# Nanobody mutants against a DUF2218 domain-containing protein

The target is a DUF2218 domain-containing protein from Roseicella.

Target sequence: MPAPQSQGAQDQGAPNQEASAEARVPTAMAGRYLTQLCKHFGHRVPTGIEDGRGWIAFQGGGCTLETDGDSLVMRIAAEDAASLARLEEVAASHLQRFAFRETLQIAWQPVG

Starting nanobody, numbered sequentially: QVQLVESGGGSVQAGGSLRLSCAASGSTSSIKSMAWFRQAPGKGREGVAVISNGKTYVDAVKGRFTISQDNAKNTLYLQMNSLKPEDTAMYYCAASPLYLGRILLSNSEFVQYWGQGTQVTVSS

A model of the two together, with the target as the first chain:
């Protein structure tokens, strides 16, 4: 069910505040990294994996993860640009740490 | 796993009203945002309205459509008034485990669960 947050507040993600980005990361290990990211963050925040698609419910935003051929596609949506930048760094730094056997090119592109 | 089933579609004349329902079942406590999307013949699927912390509508339906939910029944609604022929489309219920507003309407890639759709046809 949707959160019961009908507290009269408008969606804080108005077009000039809410922001999102995508990183398509070439790697043959996309599925493994997706699982590692979701399991790692699942100790601190809600996460899940269904039908090869993962999600992480960060504070101030969230991330979806999927594989597309030999790429890991990460998408982050956040309540504002500062939160987006923070979550991009959190996701990228953890992915780099898991990918100790390769050098990944992680580049975020604004979407939406 | 979450399953979404829409109902309430049908044919009406311009100016008429319809109320769509979307019943959610399964692990519904994980859902943080729900939305309606629509797809007109020959066009892409587009967002219509989202409910999460608040409600957000696309300009085309503001003042005519109202999104609401009944958590006790795990049901999402779309009340559609003053319907126009351009509202003709397959309407889809959508859900995300993330707290999303307008971003969800413009970025369907953040949708985790989709319903099968219910047809709305508005004749002149």
């Amino acid at each position: 069910m949707p959160a019961p947050q009908s507290q009269g507040a408008q969606d804080q993600g108005a077009p000039n505040q809410e922001a999102s980005a995508e990183a398509r990361v070439p790697t043959a290990m996309a599925g493994r990294y997706l699982t590692q990211l979701c399991k790692h963050f699942g100790h601190r925040v809600p996460t899940g994996i269904e039908d090869g698609r993962g999600w992480i419910a960060f504070q101030g935003g969230g991330c979806t993860l999927e594989t597309d051929g030999d790429s890991l596609v990460m998408r982050i949506a956040a309540e504002d640009a500062a939160s987006l930048a923070r979550l991009e760094e959190v996701a990228a730094s953890h992915l780099q740490r898991f990918a100790f056997r390769e050098t990944l090119q992680i580049a975020w592109q604004p979407v939406g | 796993q979450v399953q979404l089933v829409e109902s309430g579609g049908g044919s009406v004349q311009a100016g008429g009203s319809l109320r769509l329902s979307c019943a959610a079942s399964g692990s519904t406590s994980s859902i943080k945002s729900m939305a309606w999307f629509r797809q007109a013949p020959g066009k892409g699927r587009e967002g219509v309205a989202v409910i999460s912390n608040g409600k957000t509508y696309v300009d085309a339906v503001k003042g005519r459509f109202t999104i609401s939910q009944d958590n006790a029944k795990n049901t999402l609604y779309l009340q559609m008034n003053s319907l126009k022929p351009e509202d003709t489309a397959m309407y889809y219920c959508a859900a995300s485990p993330l707290y999303l507003g307008r971003i969800l309407l413009s970025n369907s890639e953040f949708v985790q669960y989709w319903g099968q759709g219910t047809q709305v046809t508005v004749s002149s």

All structures and outcomes here are computed rather than measured, and real binding may differ.

## 1. What does S30E do?

The mutant scores about level with the starting design, which remains the baseline. Ser30, in the binder's CDR1, has no lasting contact with the target. Glu30 reaches the target's Trp55 but also sits near its Glu50, so repulsion between the two acids may cancel the value of the new contact.

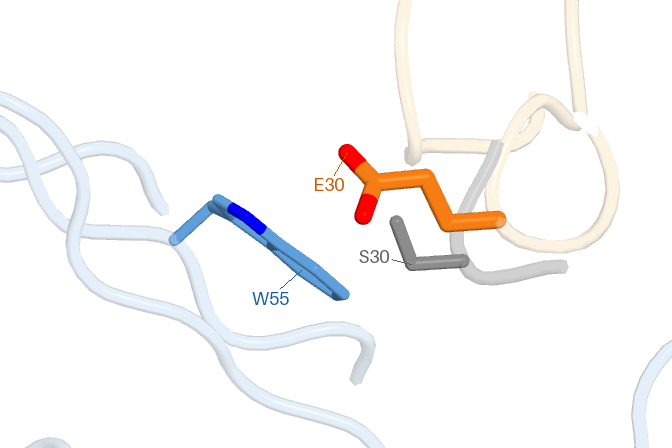
S30E beside the target's Trp55, with the old side chain in gray, the new one in orange and the target in blue. Each close-up shows one of several predicted models, with close polar atoms joined by dashes; the text follows the consensus of the predictions, so the two can differ.

## 2. How does R102L+E109D+Y113S compare?

Predicted binding is weaker, and these CDR3 changes are dropped. Leu102 keeps the backbone hydrogen bond to the target's Glu18 but loses the arginine's contact with target Pro15. Asp109 preserves the salt bridge to target Arg75 and trades one acidic target neighbor, Glu66, for another, Glu22. Ser113 lacks the tyrosine's hydrogen bond to target Glu50. The shorter side chains plausibly give up useful contacts, though no single change can be blamed.

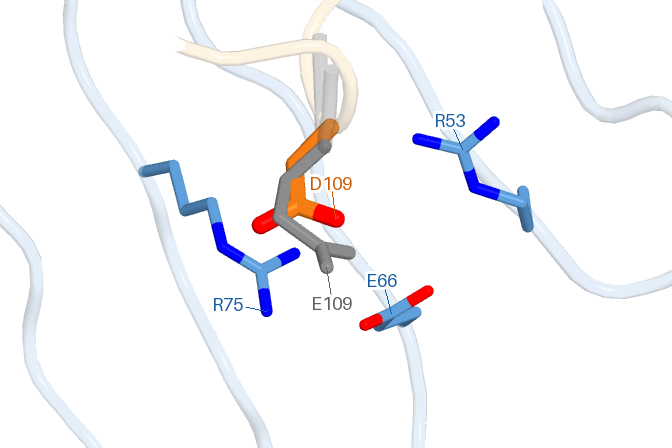
E109D with the target's Arg53, Glu66 and Arg75.

## 3. What happens with T28M+S33T+L98Y?

This mutant scores far below the baseline and is set aside. In the baseline's CDR1, Thr28 forms a backbone-to-backbone hydrogen bond with the target's Met1, and Ser33 grazes target Pro2. Leu98 in CDR3 rests against target Ala57 and Gly62. The mutant cannot be placed reliably on the target, so there are no new contacts to explain the drop.

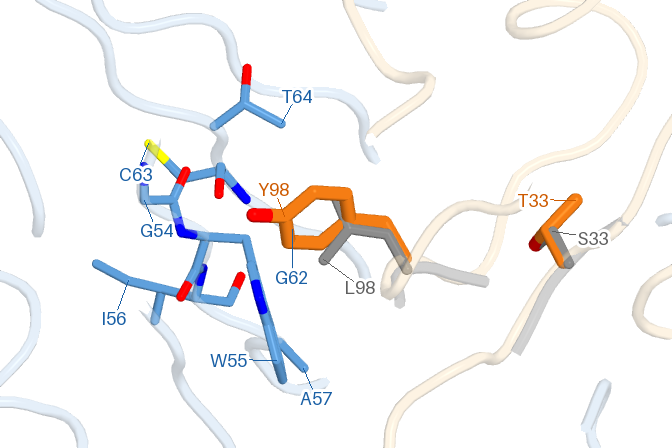
L98Y and S33T laid onto the baseline's pose, with target residues including Trp55, Ala57 and Gly62.

## 4. How does I103Y+N107R fare?

It underperforms badly in silico, and neither CDR3 change is kept. The binder's Ile103 hydrogen-bonds through its backbone to the target's Glu18 and lies against target Glu18, Ala19, Ser20 and Ala77. The binder's Asn107 only brushes the surface nearby. Two larger side chains may be hard to fit here, but the mutant's position is too uncertain to confirm that.

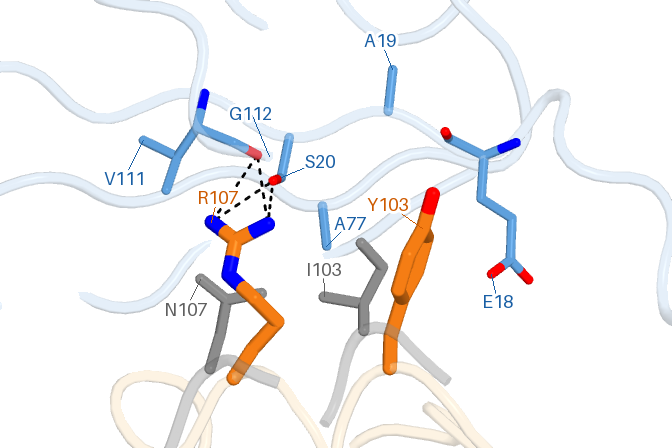
I103Y+N107R with the target's Glu18, Ala19, Ser20, Ala77, Val111 and Gly112.

## 5. What is the effect of T28I+S33G?

The pair is computed to be unfavorable, so the baseline stands. Ile28 loses the backbone hydrogen bond to the target's Met1, and Gly33 gives up the serine's faint contact with target Pro2. The binder's Leu100 gains a contact with target Ala77, apparently too little to compensate. Glycine may also make CDR1 more flexible, but the two changes are not tested separately.

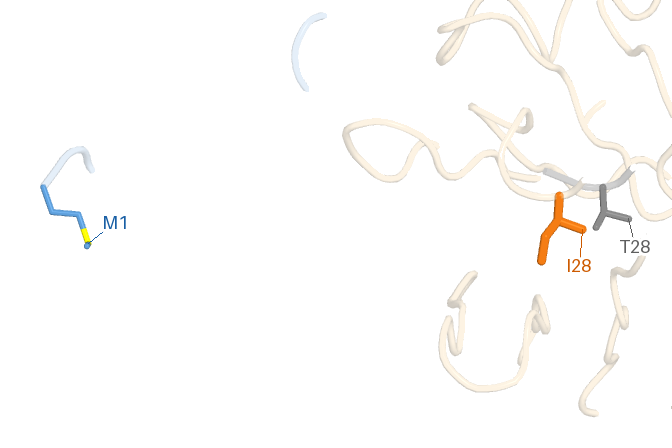
T28I beside the target's Met1.

## 6. What does E109S do?

Predicted binding is stronger, and this mutant becomes the baseline. Glu109 in CDR3 forms a salt bridge with the target's Arg75 but also lies close to the target's acidic Glu66. Ser109 still touches Arg75 and keeps the backbone hydrogen bond to target Arg53, while shedding both charge interactions. The likely lesson is that a salt bridge may not repay the cost of drawing a carboxylate out of water and toward another acid.

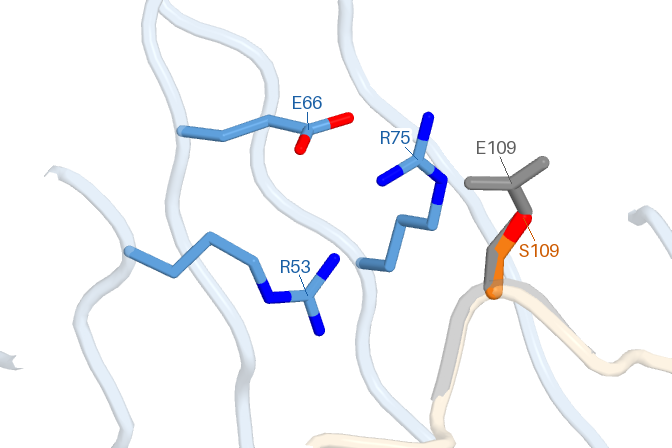
E109S with the target's Arg53, Glu66 and Arg75.

## 7. How does I103Y+N107R fare alongside Ser109?

It scores far below the baseline and is again discarded. This time the binder is modelled in a shifted position. Tyr103 touches the target's Ser20, Ala77 and Val111, but the backbone hydrogen bonds from binder positions 101 and 103 to target Glu18 disappear. Arg107 brings a positive charge near target Arg75. New hydrogen bonds from the binder's Ser52 and Tyr99 to Glu18 seem unable to make up for this.

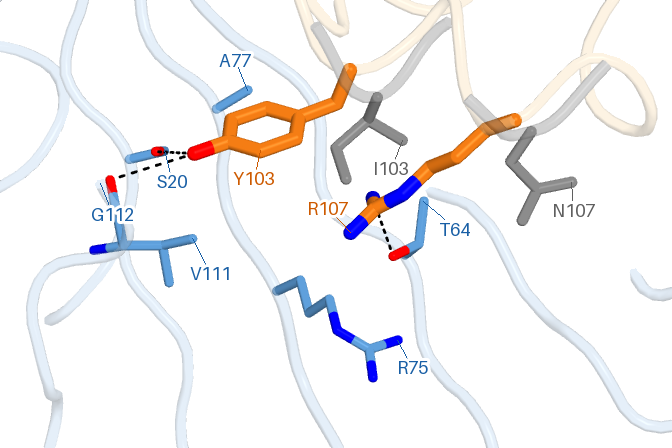
I103Y+N107R near the target's Ser20, Arg75, Ala77 and Val111, with the old binder laid onto the new pose.

## 8. What comes of K55Y+L98Y+F110G?

Predicted binding is much weaker, and none of the changes carries forward. The baseline's Phe110, in CDR3, covers the target's Ser20, Thr64, Arg75, Ile76 and Ala77, whereas Gly110 merely skims target Trp55. The binder adopts a different pose, with Tyr55 of CDR2 along target Ala14 to Gln17 and Tyr98 against target Pro46 and Ala57. Removing the phenyl ring plausibly removes an anchor, although either tyrosine could contribute to the drop.

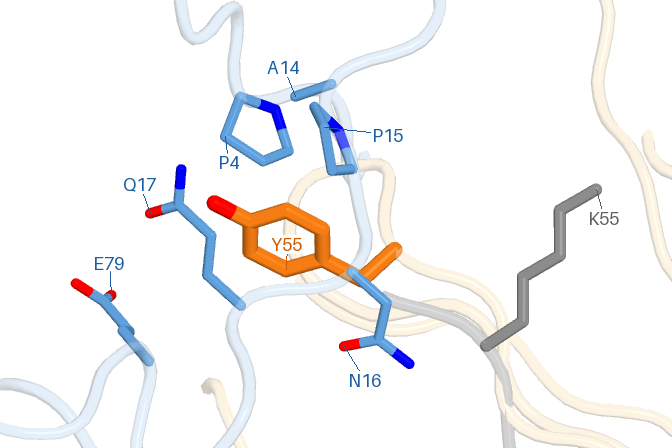
K55Y near the target's Ala14, Pro15, Asn16 and Gln17, with the old binder laid onto the new pose.

## 9. What happens with I103E?

The change is computed to be highly unfavorable and is not adopted. Unlike isoleucine, Glu103 finds no stable partner on the target. The binder shifts, losing the backbone hydrogen bonds from its residues 101 to 103 to target Glu18, and from its Ser109 to target Arg53. An acid probably suits this spot poorly because it replaces a snug nonpolar contact with a negative charge beside Glu18.

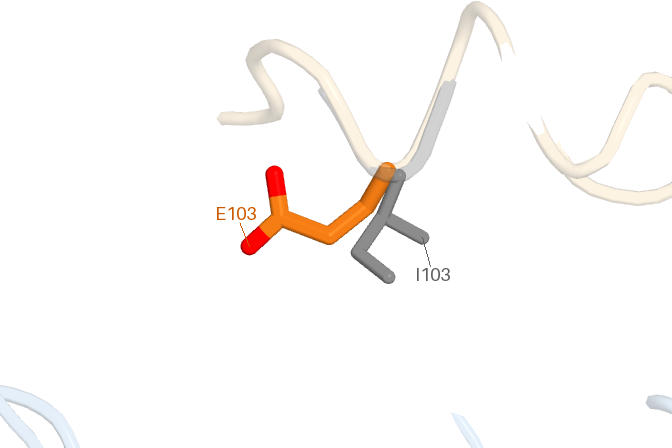
I103E with the old binder laid onto the new pose and no target residue near enough to draw.

## 10. How does T56M+L98Y+S109D compare?

It underperforms by a wide margin in silico, leaving the baseline unchanged. In a shifted pose, Met56 in CDR2 reaches the target's Ala14, where threonine had no lasting contact. Tyr98 adds target Trp55 and Thr64 to the leucine's contacts and hydrogen-bonds to the backbone of target Cys63. Asp109 restores the salt bridge with target Arg75. These added contacts do not explain the result, though the return of an acid at 109 may play a part.

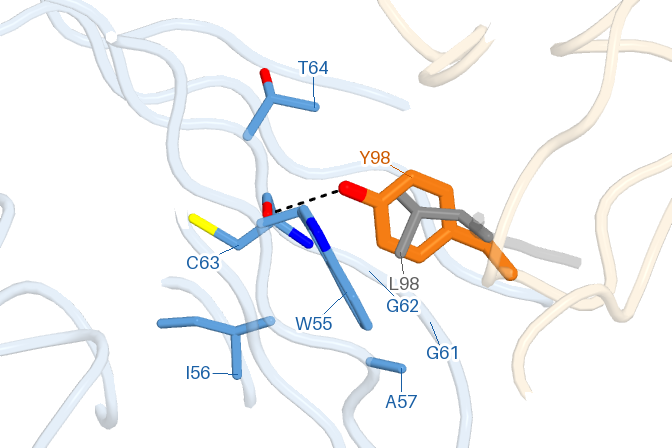
L98Y with the target's Trp55 to Ala57 and Gly61 to Thr64.

## 11. What is the effect of K55V?

Predicted binding is essentially unchanged, so the baseline keeps Lys55. This CDR2 lysine makes only glancing contact with the target's Gln12. Val55 instead meets target Gln5, as does the binder's Ile51. Both target glutamines lie near the N-terminus, where such contacts may be worth little.

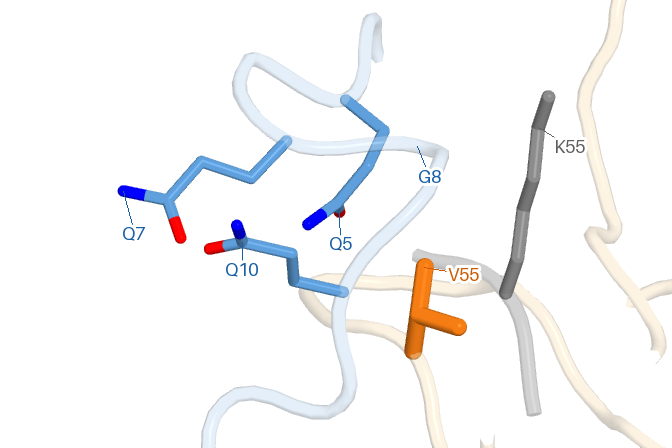
K55V with the target's Gln5, Gln7, Gly8 and Gln10.

## 12. What does G101N do?

The mutant scores on a par with the baseline and is not carried forward. Asn101 in CDR3 keeps the glycine's backbone hydrogen bond to the target's Glu18 and adds a contact with target Pro15. The binder's Gln112 also gains a hydrogen bond to target Arg53. Position 101 appears to work mainly through its backbone, which would explain why adding a side chain matters so little.

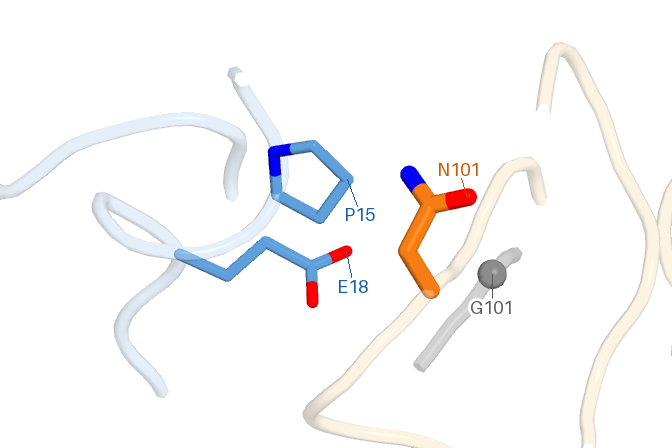
G101N with the target's Pro15 and Glu18.

## 13. How does I103Y fare on its own?

It scores far below the baseline, which retains Ile103. The isoleucine fits against the target's Glu18, Ala19 and Ser20, while the tyrosine mutant has no dependable modelled position. I103Y is therefore enough to cause a large predicted loss without N107R. Together with I103E, this suggests that the site prefers a compact, nonpolar side chain.

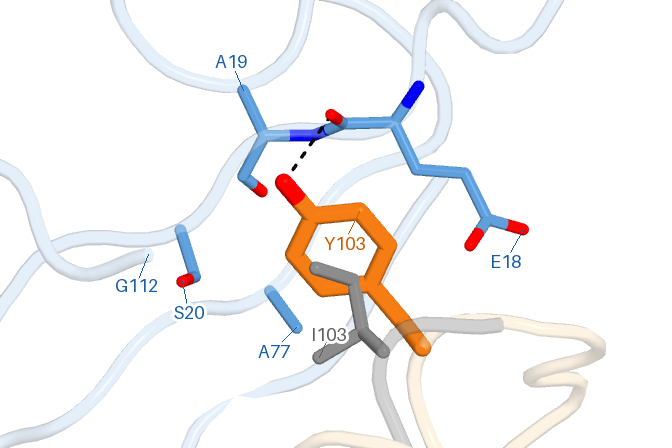
I103Y with the target's Glu18, Ala19, Ser20, Ala77 and Gly112.

## 14. What comes of P97H+L98I?

This mutant outperforms the baseline in silico, and both CDR3 changes join E109S. His97 lies against the target's Trp55, as proline did, and adds a hydrogen bond to it that proline's side chain cannot make. Ile98 still touches target Gly62 but loses target Ala57. Elsewhere, the binder's Lys55 and Tyr57 meet target Asp11, the tyrosine with a hydrogen bond. The new polar contacts may account for the gain, but neither change can be credited alone.

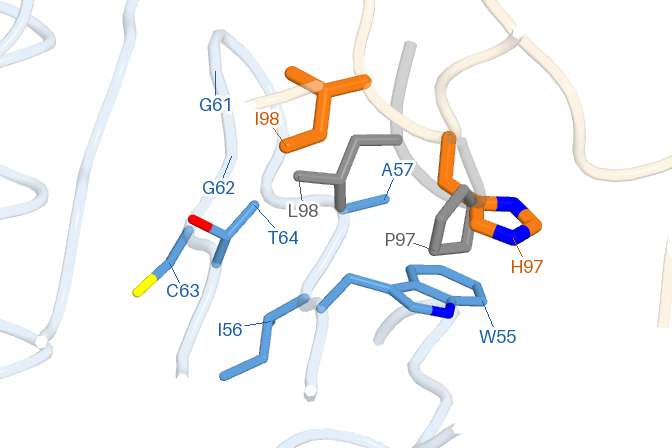
P97H+L98I with target residues including Trp55, Ala57 and Gly62.

## 15. What happens with T28I+I98F+G101K?

The combination is computed to be favorable, and all three changes enter the baseline. Where Ile98 touches only the target's Gly62, Phe98 spreads across target Trp55, Ile56, Ala57, Gly62, Cys63 and Thr64. A flat ring plausibly suits this strand surface, where the small alanine and glycine leave room.

Lys101 preserves the backbone hydrogen bond to target Glu18, and the binder's Ile103 regains contact with target Ala77. Meanwhile, Ile28 loses the threonine's hold on target Met1, and the binder's Tyr57 loses its hydrogen bond to target Asp11. The broader coverage at 98 is a possible reason for the gain, but it is not isolated from the other changes.

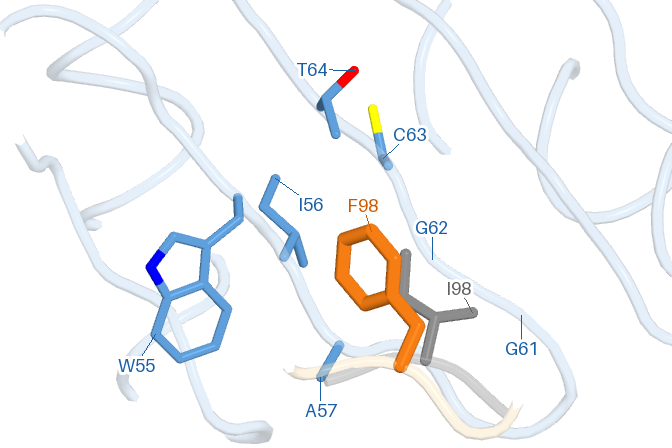
I98F with the target's Trp55 to Ala57 and Gly61 to Thr64.

## 16. How does R102N+V111F compare?

Predicted binding is weaker, and both CDR3 changes are left out. Asn102 retains the backbone hydrogen bond to the target's Glu18 but lacks the arginine's contact with target Asn16. Binder position 111 has no consistent partner as either valine or phenylalanine. Nearby, the binder's Leu100 loses target Ala77, and its Ile103 loses both target Ser20 and the hydrogen bond to Glu18. One or both changes may thus unsettle neighboring parts of the loop.

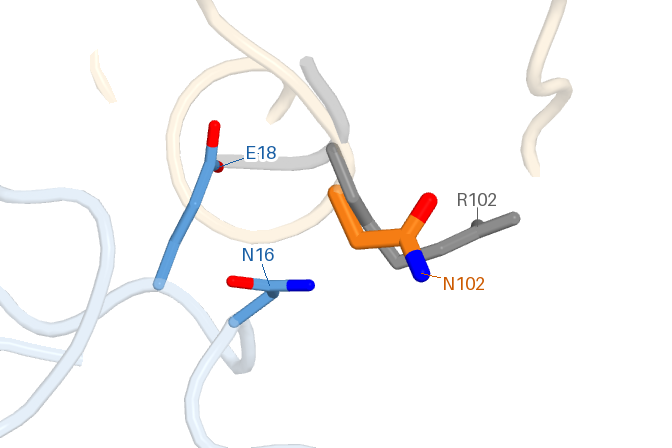
R102N with the target's Asn16 and Glu18.

## Which design scores best overall?

Mutant 15 does, scoring far above the starting nanobody with a confidently predicted interface. Relative to the start, it carries T28I+P97H+L98F+G101K+E109S.

Its sequence: QVQLVESGGGSVQAGGSLRLSCAASGSISSIKSMAWFRQAPGKGREGVAVISNGKTYVDAVKGRFTISQDNAKNTLYLQMNSLKPEDTAMYYCAASHFYLKRILLSNSSFVQYWGQGTQVTVSS

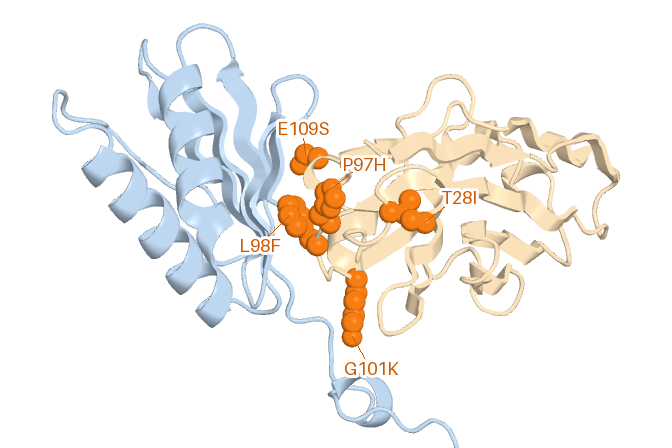
The whole final complex, with the target in pale blue, the binder in pale orange and the side chains that differ from the start as orange spheres.

## What does this target want from a binder?

The predictions favor an interface carried by CDR3, with nonpolar side chains laid over the target's strands. The binder's Phe98 covers the target patch around Ala57 and Gly62, Phe110 covers the patch around Thr64 and Arg75, and the compact Ile103 fits by target Ala19, Ser20 and Ala77. The evidence is firmest for Ile103, since both phenylalanines are judged only through combined changes.

Hydrogen bonds complete the modelled interface. The backbone of binder residues 101 to 103 holds target Glu18, and the binder's Tyr113 bonds to target Glu50. Position 101 accepts glycine, asparagine or lysine, while both mutants that replace Arg102, each with other changes, score lower. The favored design also has histidine at 97 against target Trp55, and a small, neutral serine at 109 beside target Arg75.

The predictions argue against an acid or a bulky ring at 103, glutamate at 109 and, less directly, losing the ring at 110. Tyrosine at 98 deserves caution, since every mutant carrying it scores far lower, though it is never tested alone. Extra contacts with the target's N-terminal stretch bring no consistent predicted gain, so preserving the fit of CDR3 appears to matter more.